Designing a minibinder against a phage tail assembly protein

The binder covers a surface of short helices and their connecting loops, where nonpolar side chains lie among charged ones. This surface belongs to a phage tail assembly protein from Sphingomonas liriopis, and the sequence used may be a single domain of it.

Target sequence: MPMLPDSALDIGFDLTTPIRVVLSGAHGERREDSISSIVLRQPTPDQMMILDRYRGQPVKLLVQAVAALSGLTIAQVKRLDLCDFERASQAALRSLSRASDRMGLPSGWFLDPALSPAP

Starting binder, 84 residues: SLEAQLERARRHERELFRRYYDIVSGNPPNGELTDTTAARLAAIIRRASPPELRVFRRLAAIDGEGSRVGQYALELIDEVEAQQ

Predicted structure:
């Protein structure tokens, strides 16, 4: 199967409000840093399988998808400004739709409730 | 200052986002709206101020009208706004 370069399909943007993070150094020192931009990667097959569990729960699905594709933790995604979460969610949906098409799934697979029967 | 007021508003929006998320994520993935989730949504939406209702409407729109959870939340927001 031909593989597209993952970086060519990544979607990046700057956050309206940076997320503060606390980092521990190699010697236990604490420092503050911030995340001021994010990049949503294309989902791996394992990520697609995990996210499939959240079909029928769109907000939960999108929090999980944004975290998985951006590398942010769930807690960090919940700290995004709502406008940034909305943008990240749209980017995540675009990436999931693209991946779904490659797998032969309907384009509305993750969010269309008519396509998401109860497990 | 205006910057401080905007920052407080965005912080409040994030708090509402977290509260809404905690409620809807407790609903089973089968897509059916449980009585527990419905009661929790009603508790926060019926007490919401008009600005807070606008935030909940944005969040419910992410769930979508095709979602049983999103449909219920949007209908409840409409009901509350009609009573105000």
């Amino acid at each position: 199967m031909p593989m597209l370069p993952d970086s060519a399909l990544d979607i990046g943007f700057d956050l309206t409000t940076p997320i503060r993070v606390v980092l521990s150094g190699a010697h236990g020192e604490r420092r503050e840093d911030s995340i001021s931009s994010i990049v949503l990667r294309q989902p791996t097959p394992d990520q697609m399988m995990i996210l499939d569990r959240y079909r029928g729960q769109p907000v939960k699905l999108l929090v999980q998808a944004v975290a998985a594709l951006s590398g942010l933790t769930i807690a960090q995604v919940k700290r995004l400004d709502l406008c940034d979460f909305e943008r990240a969610s749209q980017a995540a949906l675009r990436s999931l739709s693209r991946a779904s098409d490659r797998m032969g799934l309907p384009s509305g697979w993750f969010l269309d409730p008519a396509l998401s029967p109860a497990p | 200052s205006l910057e401080a007021q905007l920052e407080r508003a965005r912080r409040h929006e994030r708090e509402l986002f977290r509260r809404y998320y905690d409620i809807v994520s407790g609903n089973p993935p089968n897509g059916e709206l449980t009585d527990t989730t419905a009661a929790r949504l009603a508790a926060i939406i019926r007490r919401a101020s008009p600005p807070e209702l606008r935030v909940f409407r944005r969040l419910a729109a992410i769930d979508g009208e095709g979602s049983r959870v999103g449909q219920y939340a949007l209908e409840l927001i409409d009901e509350v706004e009609a009573q105000q």

Every structure and binding change here is a computational prediction, not an observation. Each mutant is compared with the parent sequence, meaning the best design so far. Target residues are always labelled as such, and all others are the binder's.

At the start, the binder's first helix runs from target Asp81 past target Lys78 to target Val59 and Lys60. Its third helix meets target Val59, Leu82, Phe85 and Glu86, while its loops reach target Gln57 and Pro58.

Problem: What does glutamate in place of Arg18, in the first helix, do?

Solution: The mutant ranks worse, and the parent sequence stays. Arg18 lies against target Lys78, whereas glutamate only grazes it, and Arg14 loses its packing against target Leu80 and Asp81. An acid might seem a natural partner for lysine, but no salt bridge forms. Arginine's longer reach may matter more here than its charge.

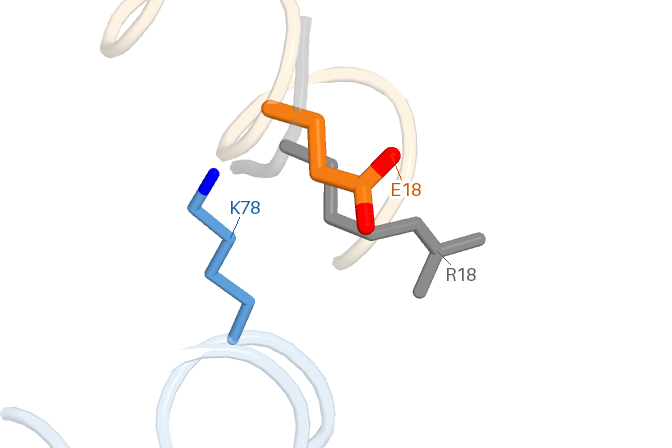
Glutamate in place of Arg18 beside target Lys78, with the old side chain gray, the new one orange and the target blue. Here and below, any dashes link polar atoms that lie close in one sampled model; some don't hold up in repeat predictions, and the text doesn't count them.

Problem: How does proline in place of Asp63, in the third helix, fare?

Solution: It is predicted to impair binding and is dropped. Asp63 touches target Val59 and hydrogen-bonds to its backbone. Proline rests against target Pro58 instead, and its ring cannot make that bond. Ile62 also trades target Val59 for target Glu86, and the arginines at 14 and 18 lose some packing. Tyr20 gains contact with target Val59, which apparently does not make up for these losses.

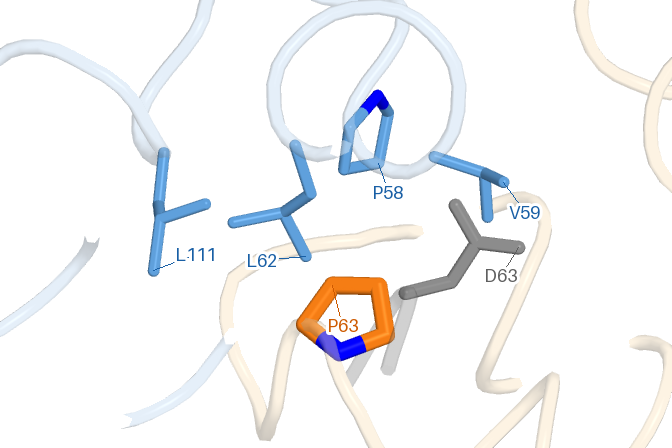
Proline in place of Asp63 near target Pro58 and Val59, with the old binder laid onto the new pose.

Problem: What follows from asparagine in place of Arg18 together with lysine in place of Tyr21?

Solution: The result is a large predicted loss, and neither edit is kept. In the parent sequence both residues touch target Lys78, and the Tyr21 ring also covers target Val59, Lys60 and Val63. The mutant cannot be placed reliably on the target. Replacing a broad ring with a positive charge between lysines is a plausible cause, though the shorter residue at 18 may contribute.

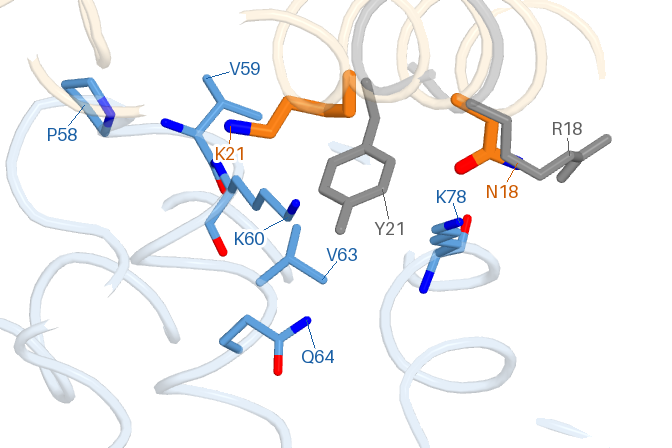
Asparagine at 18 and lysine at 21, laid onto the earlier pose near target Val59, Lys60, Val63 and Lys78.

Problem: What about serine in place of both Pro29 and Arg58?

Solution: This mutant ranks far worse and is set aside. Pro29 sits in a loop against target Gln57. Arg58, in the third helix, lies along target Leu82 and forms a salt bridge with target Glu86. No dependable binding arrangement emerges for the mutant. Serine could loosen the loop and lacks arginine's length and charge, but the two effects cannot be separated.

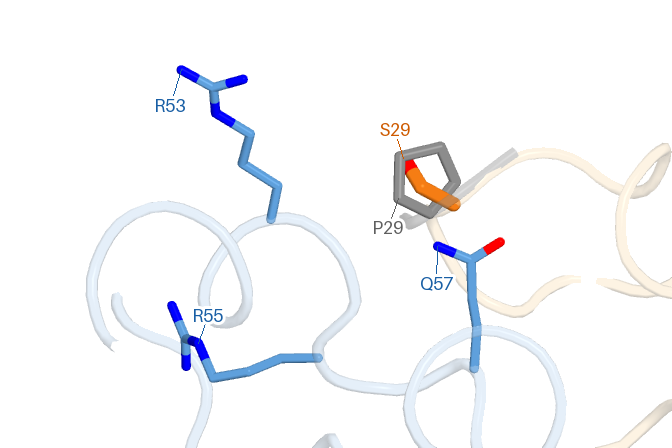
Serine in place of Pro29 near target Arg53, Arg55 and Gln57.

Problem: How does the binder respond to tyrosine in place of Arg10 and asparagine in place of Asp63?

Solution: The pair is expected to reduce affinity sharply, so the parent sequence stands. Arg10 makes a salt bridge with target Asp81, which neutral tyrosine cannot do. Asparagine keeps the shape of Asp63 but is a weaker acceptor for a backbone hydrogen bond such as the one to target Val59. The mutant's position is too uncertain to show which edit matters.

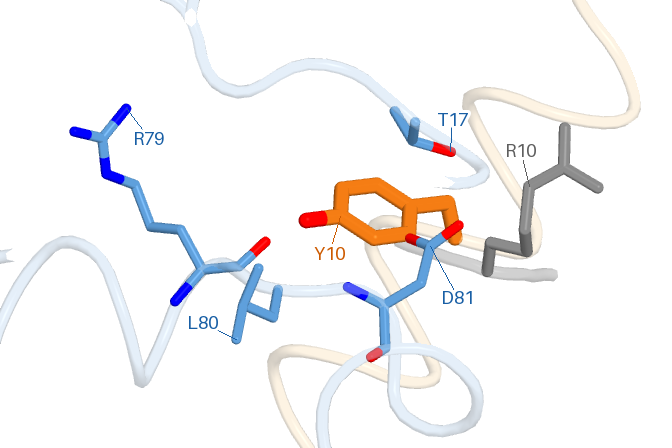
Tyrosine in place of Arg10, laid onto the earlier pose near target Thr17 and Asp81.

Problem: What comes of leucine in place of Ile62 and alanine in place of Gly66?

Solution: The mutant outperforms the parent sequence by a wide margin in silico and replaces it. In the third helix, Ile62 touches target Val59 and Phe85. Leucine keeps target Phe85 and exchanges target Val59 for target Leu62. In the following loop, Gly66 hardly reaches target Pro113, whereas alanine rests on target Asp112. Asp63 shifts its packing from target Val59 to target Pro58, and Arg18 eases off target Lys78.

Leucine branches farther from the backbone and may fit this nonpolar patch better, while alanine may steady the loop. Neither can be credited alone.

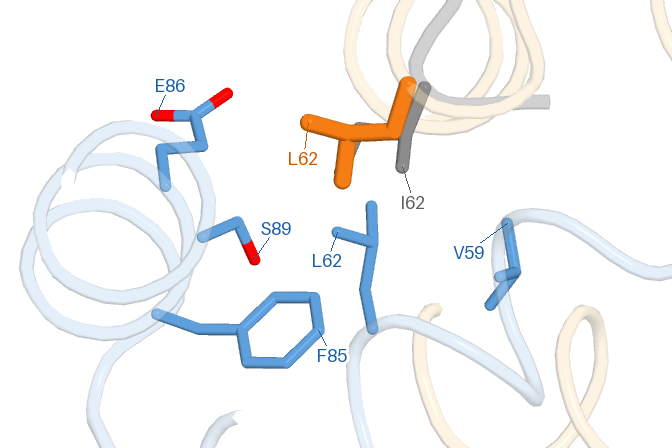
Leucine in place of Ile62 among target Val59, Leu62 and Phe85.

Problem: What happens with arginine in place of Pro29 and valine in place of Leu62?

Solution: Binding is predicted to be greatly impaired, and both edits are discarded. The parent's contacts, Pro29 with target Gln57 and Leu62 with target Leu62 and Phe85, give way to an uncertain placement. Valine may be too short for its patch, and arginine brings positive charge toward target Arg53 and Arg55. Either could be responsible.

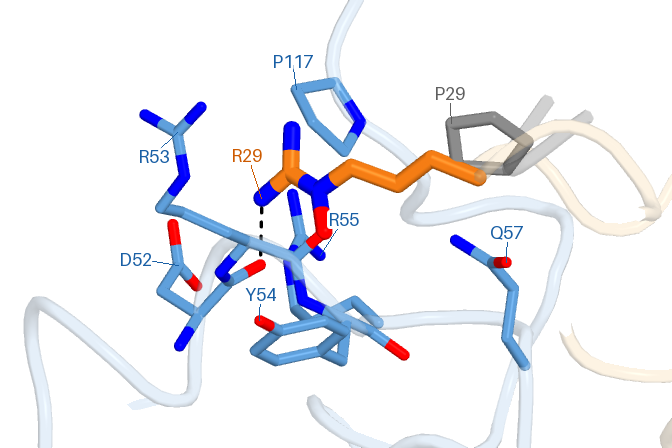
Arginine in place of Pro29 near target Arg53, Arg55 and Gln57.

Problem: What is the effect of isoleucine in place of Leu59, in the third helix?

Solution: It brings a predicted gain and joins the parent sequence. Leu59 by now only brushes target Val59 and Leu82, while isoleucine settles against target Leu82. Phe17 gains contact with target Val59, and Asp63 leaves target Pro58 to recover its packing and backbone hydrogen bond at target Val59. The Asn27 hydrogen bond to target Gln57 and the Ala66 contact with target Asp112 disappear. As the two side chains are isomers, the benefit probably comes from shape.

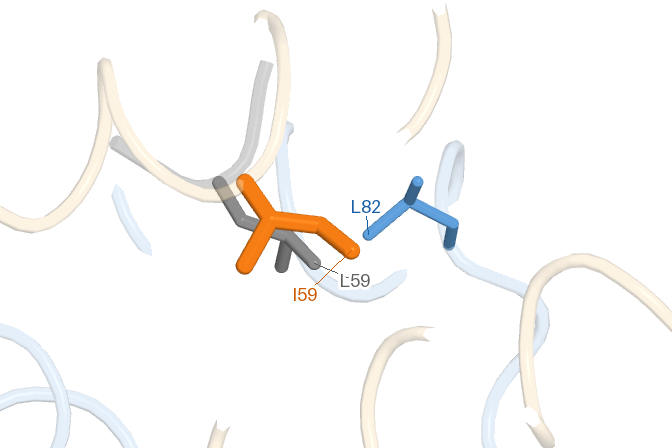
Isoleucine in place of Leu59 beside target Leu82.

Problem: How do alanine in place of Pro28 and valine in place of Leu62 perform?

Solution: They rank far worse and are not carried forward. Loop position 28 makes only glancing contact with either side chain. Valine touches target Pro58 and Val59, giving up leucine's contacts with target Leu62 and Phe85. Phe17 loses target Val59, Ser67 loses target Pro58, and Arg10 loses a hydrogen bond to target Thr17. New contacts, including a salt bridge from Asp22 to target Lys78, do not appear to compensate. Both valine mutants suggest that position 62 needs more reach, although each carries a second edit.

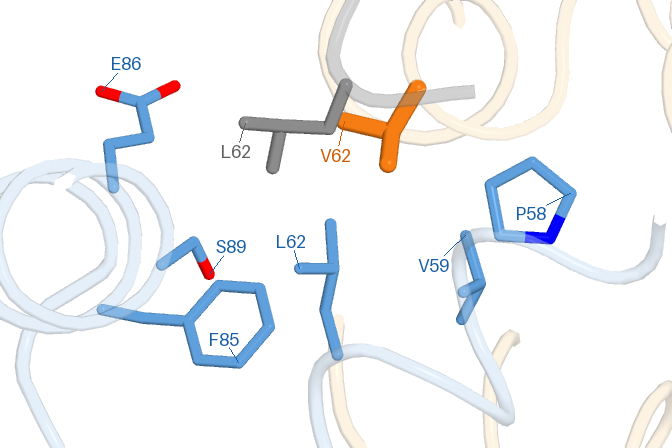
Valine in place of Leu62 near target Pro58, Val59, Leu62 and Phe85.

Problem: What does histidine in place of Arg58 do on its own?

Solution: It underperforms badly in silico, and arginine stays. The packing on target Leu82 and the salt bridge to target Glu86 dwindle to a faint touch on that glutamate. Arg10 also loses target Thr16 and Phe17 loses target Val59, though Asp22 pairs with target Lys78. Histidine is shorter and mostly uncharged, which suggests that this site needs a long chain with a positive tip.

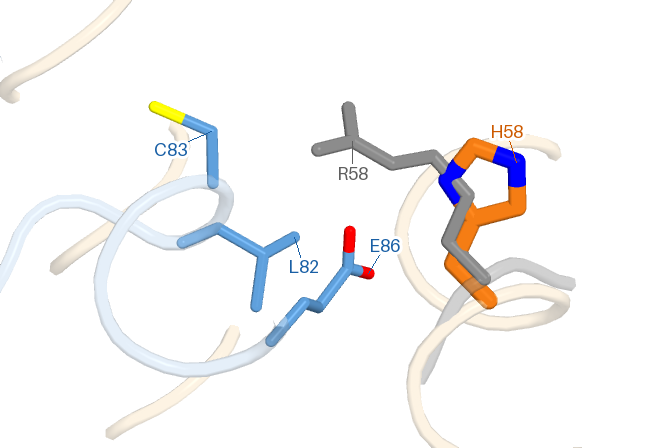
Histidine in place of Arg58 near target Leu82, Cys83 and Glu86.

Problem: What results from asparagine in place of Arg14 with arginine in place of Leu62?

Solution: A steep predicted loss leaves the parent sequence unchanged. Arg14 stretches along target Arg79, Leu80 and Asp81, making a salt bridge with the last, and Leu62 sits on nonpolar target surface. The mutant finds no convincing position. Removing a charge that has a partner and adding one beside target Phe85 could each do harm.

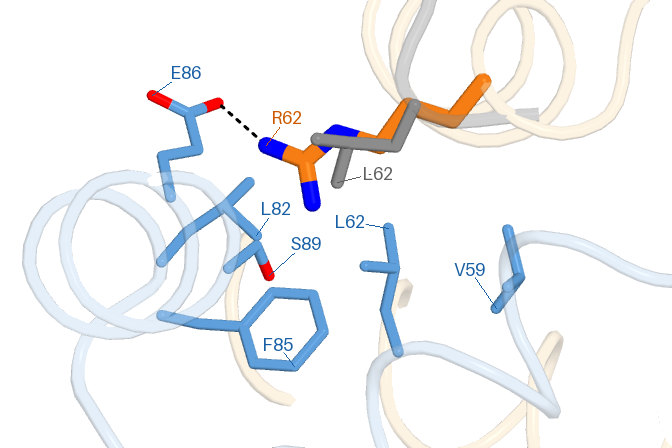
Arginine in place of Leu62 near target Val59, Leu62, Phe85 and Glu86.

Problem: How does the first helix take arginine in place of Tyr21 and proline in place of Ser25?

Solution: The mutant ranks much worse and is rejected. Tyr21 spans target Val59, Lys60, Val63 and Lys78, and Ser25 touches target Lys60, but the mutant's contacts cannot be read with confidence. As with lysine earlier, a positive charge at 21 may be unwelcome near the target's lysines. Proline could also distort the end of the helix.

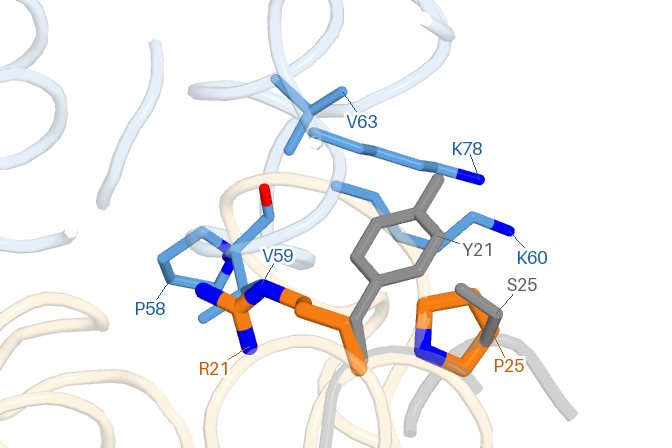
Arginine at 21 and proline at 25, laid onto the earlier pose near target Val59, Lys60, Val63 and Lys78.

Problem: What about aspartate in place of Glu13 and leucine in place of Arg58?

Solution: Affinity is expected to fall markedly, and neither edit is retained. Both original residues lie against target Leu82, and the mutant has no trustworthy placement. Leucine is nonpolar enough for that neighbor but cannot pair with target Glu86. This agrees with the histidine result, though the shorter acid at 13 may share the blame.

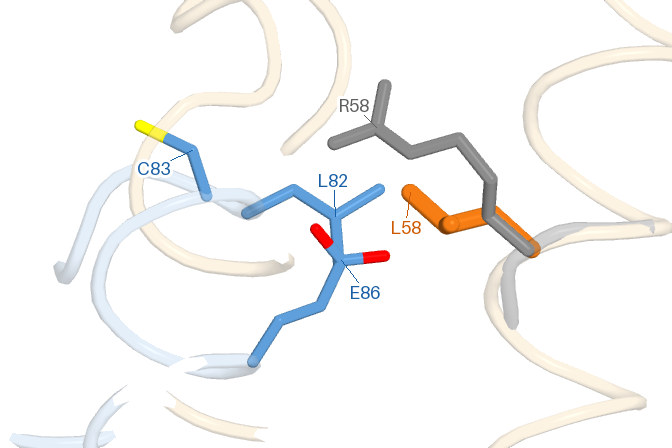
Leucine in place of Arg58, laid onto the earlier pose near target Leu82 and Glu86.

Problem: What happens with tyrosine in place of Arg14 and phenylalanine in place of Arg18?

Solution: The mutant falls far behind in silico and is dropped. Tyrosine gives up the salt bridge to target Asp81, instead hydrogen-bonding to the backbone of target Leu80 and touching target Leu82 and Phe85. Phenylalanine lies against target Val63, Lys78 and Phe85, where Arg18 only skims target Lys78. The binder shifts, moving Arg10 from target Thr16, Thr17 and Asp81 to target Leu82 and Glu86. The new aromatic contacts seem a poor exchange for the original alignment.

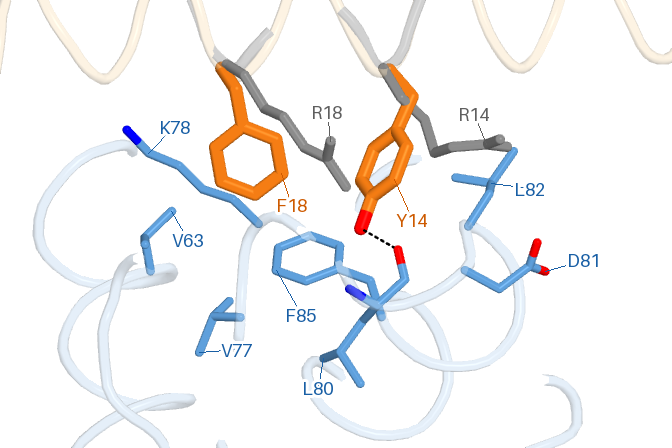
Tyrosine at 14 and phenylalanine at 18 near target Val63, Lys78, Leu80 and Phe85, with the old binder laid onto the new pose.

Problem: What follows from aspartate in place of Glu52 and arginine in place of Glu65?

Solution: The pair is predicted to improve binding and enters the parent sequence. Neither position, 52 in the third helix or 65 in the loop after it, touches the target consistently before or after. Elsewhere, Arg18 packs against target Lys78, Asp22 forms a salt bridge with it, and Tyr20 meets target Val59. Tyr21 loses target Val59, and Leu62 loses target Leu62. The effect is presumably indirect, and the contacts do not explain how either edit produces it.

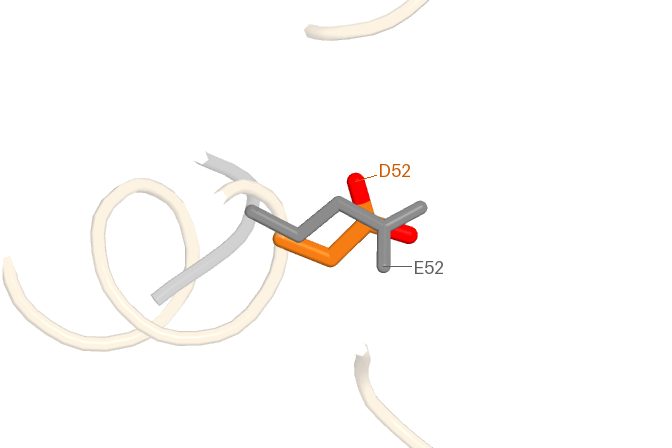
Aspartate in place of Glu52, with no target residue close enough to be drawn.

Problem: How do glutamate in place of Pro28 and asparagine in place of Leu62 fare?

Solution: They rank far worse, and the parent sequence is kept. Pro28 only grazes target Gln57 and Lys60, while Leu62 rests on target Phe85. The mutant cannot be positioned with confidence. A small polar amide probably suits that aromatic ring poorly, but losing the loop proline may also count.

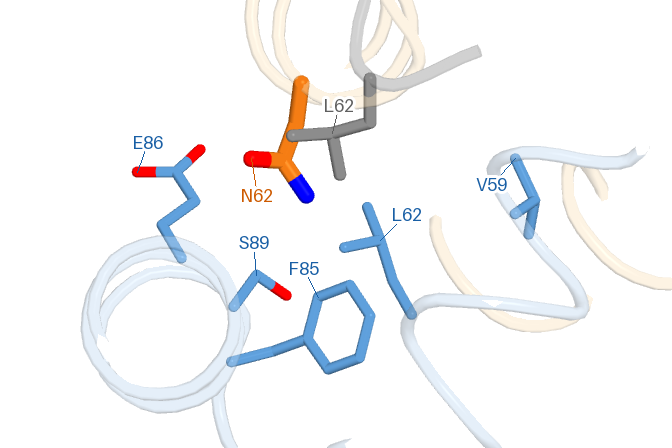
Asparagine in place of Leu62 near target Val59, Leu62 and Phe85.

The best design overall carries aspartate at 52, isoleucine at 59, leucine at 62, arginine at 65 and alanine at 66. It ranks far better than the start, and its interface is predicted with confidence.

Final sequence: SLEAQLERARRHERELFRRYYDIVSGNPPNGELTDTTAARLAAIIRRASPPDLRVFRRIAALDGRASRVGQYALELIDEVEAQQ

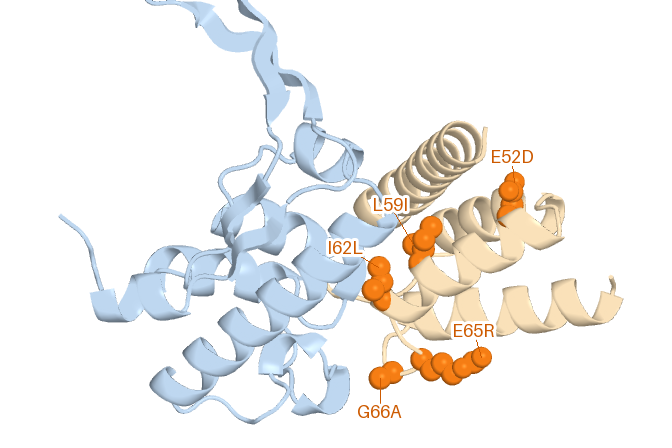
The final complex, with the target pale blue, the binder pale orange and the side chains that differ from the start as orange spheres.

The predictions favor a nonpolar center with well-placed charges around it. In the center, Phe17, Tyr20 and Tyr21 together cover target Val59, Val63 and Phe85, Ile59 meets target Leu82, and Leu62 meets target Phe85. Around them, Arg10 and Arg14 pair with target Asp81, Arg58 pairs with target Glu86, and Arg18 and Asp22 attend target Lys78. Asp63 hydrogen-bonds to the backbone of target Val59, and the loop residues Asn27 and Pro29 make backbone hydrogen bonds with target Lys60 and Gln57.

Single edits give the clearest guidance, favoring isoleucine over leucine at 59, arginine over histidine at 58, arginine over glutamate at 18 and aspartate over proline at 63. With less certainty, the paired edits argue against a smaller, polar or charged residue at 62, a positive charge at 21, removing the arginines at 10 and 14, and replacing the prolines at 28 and 29.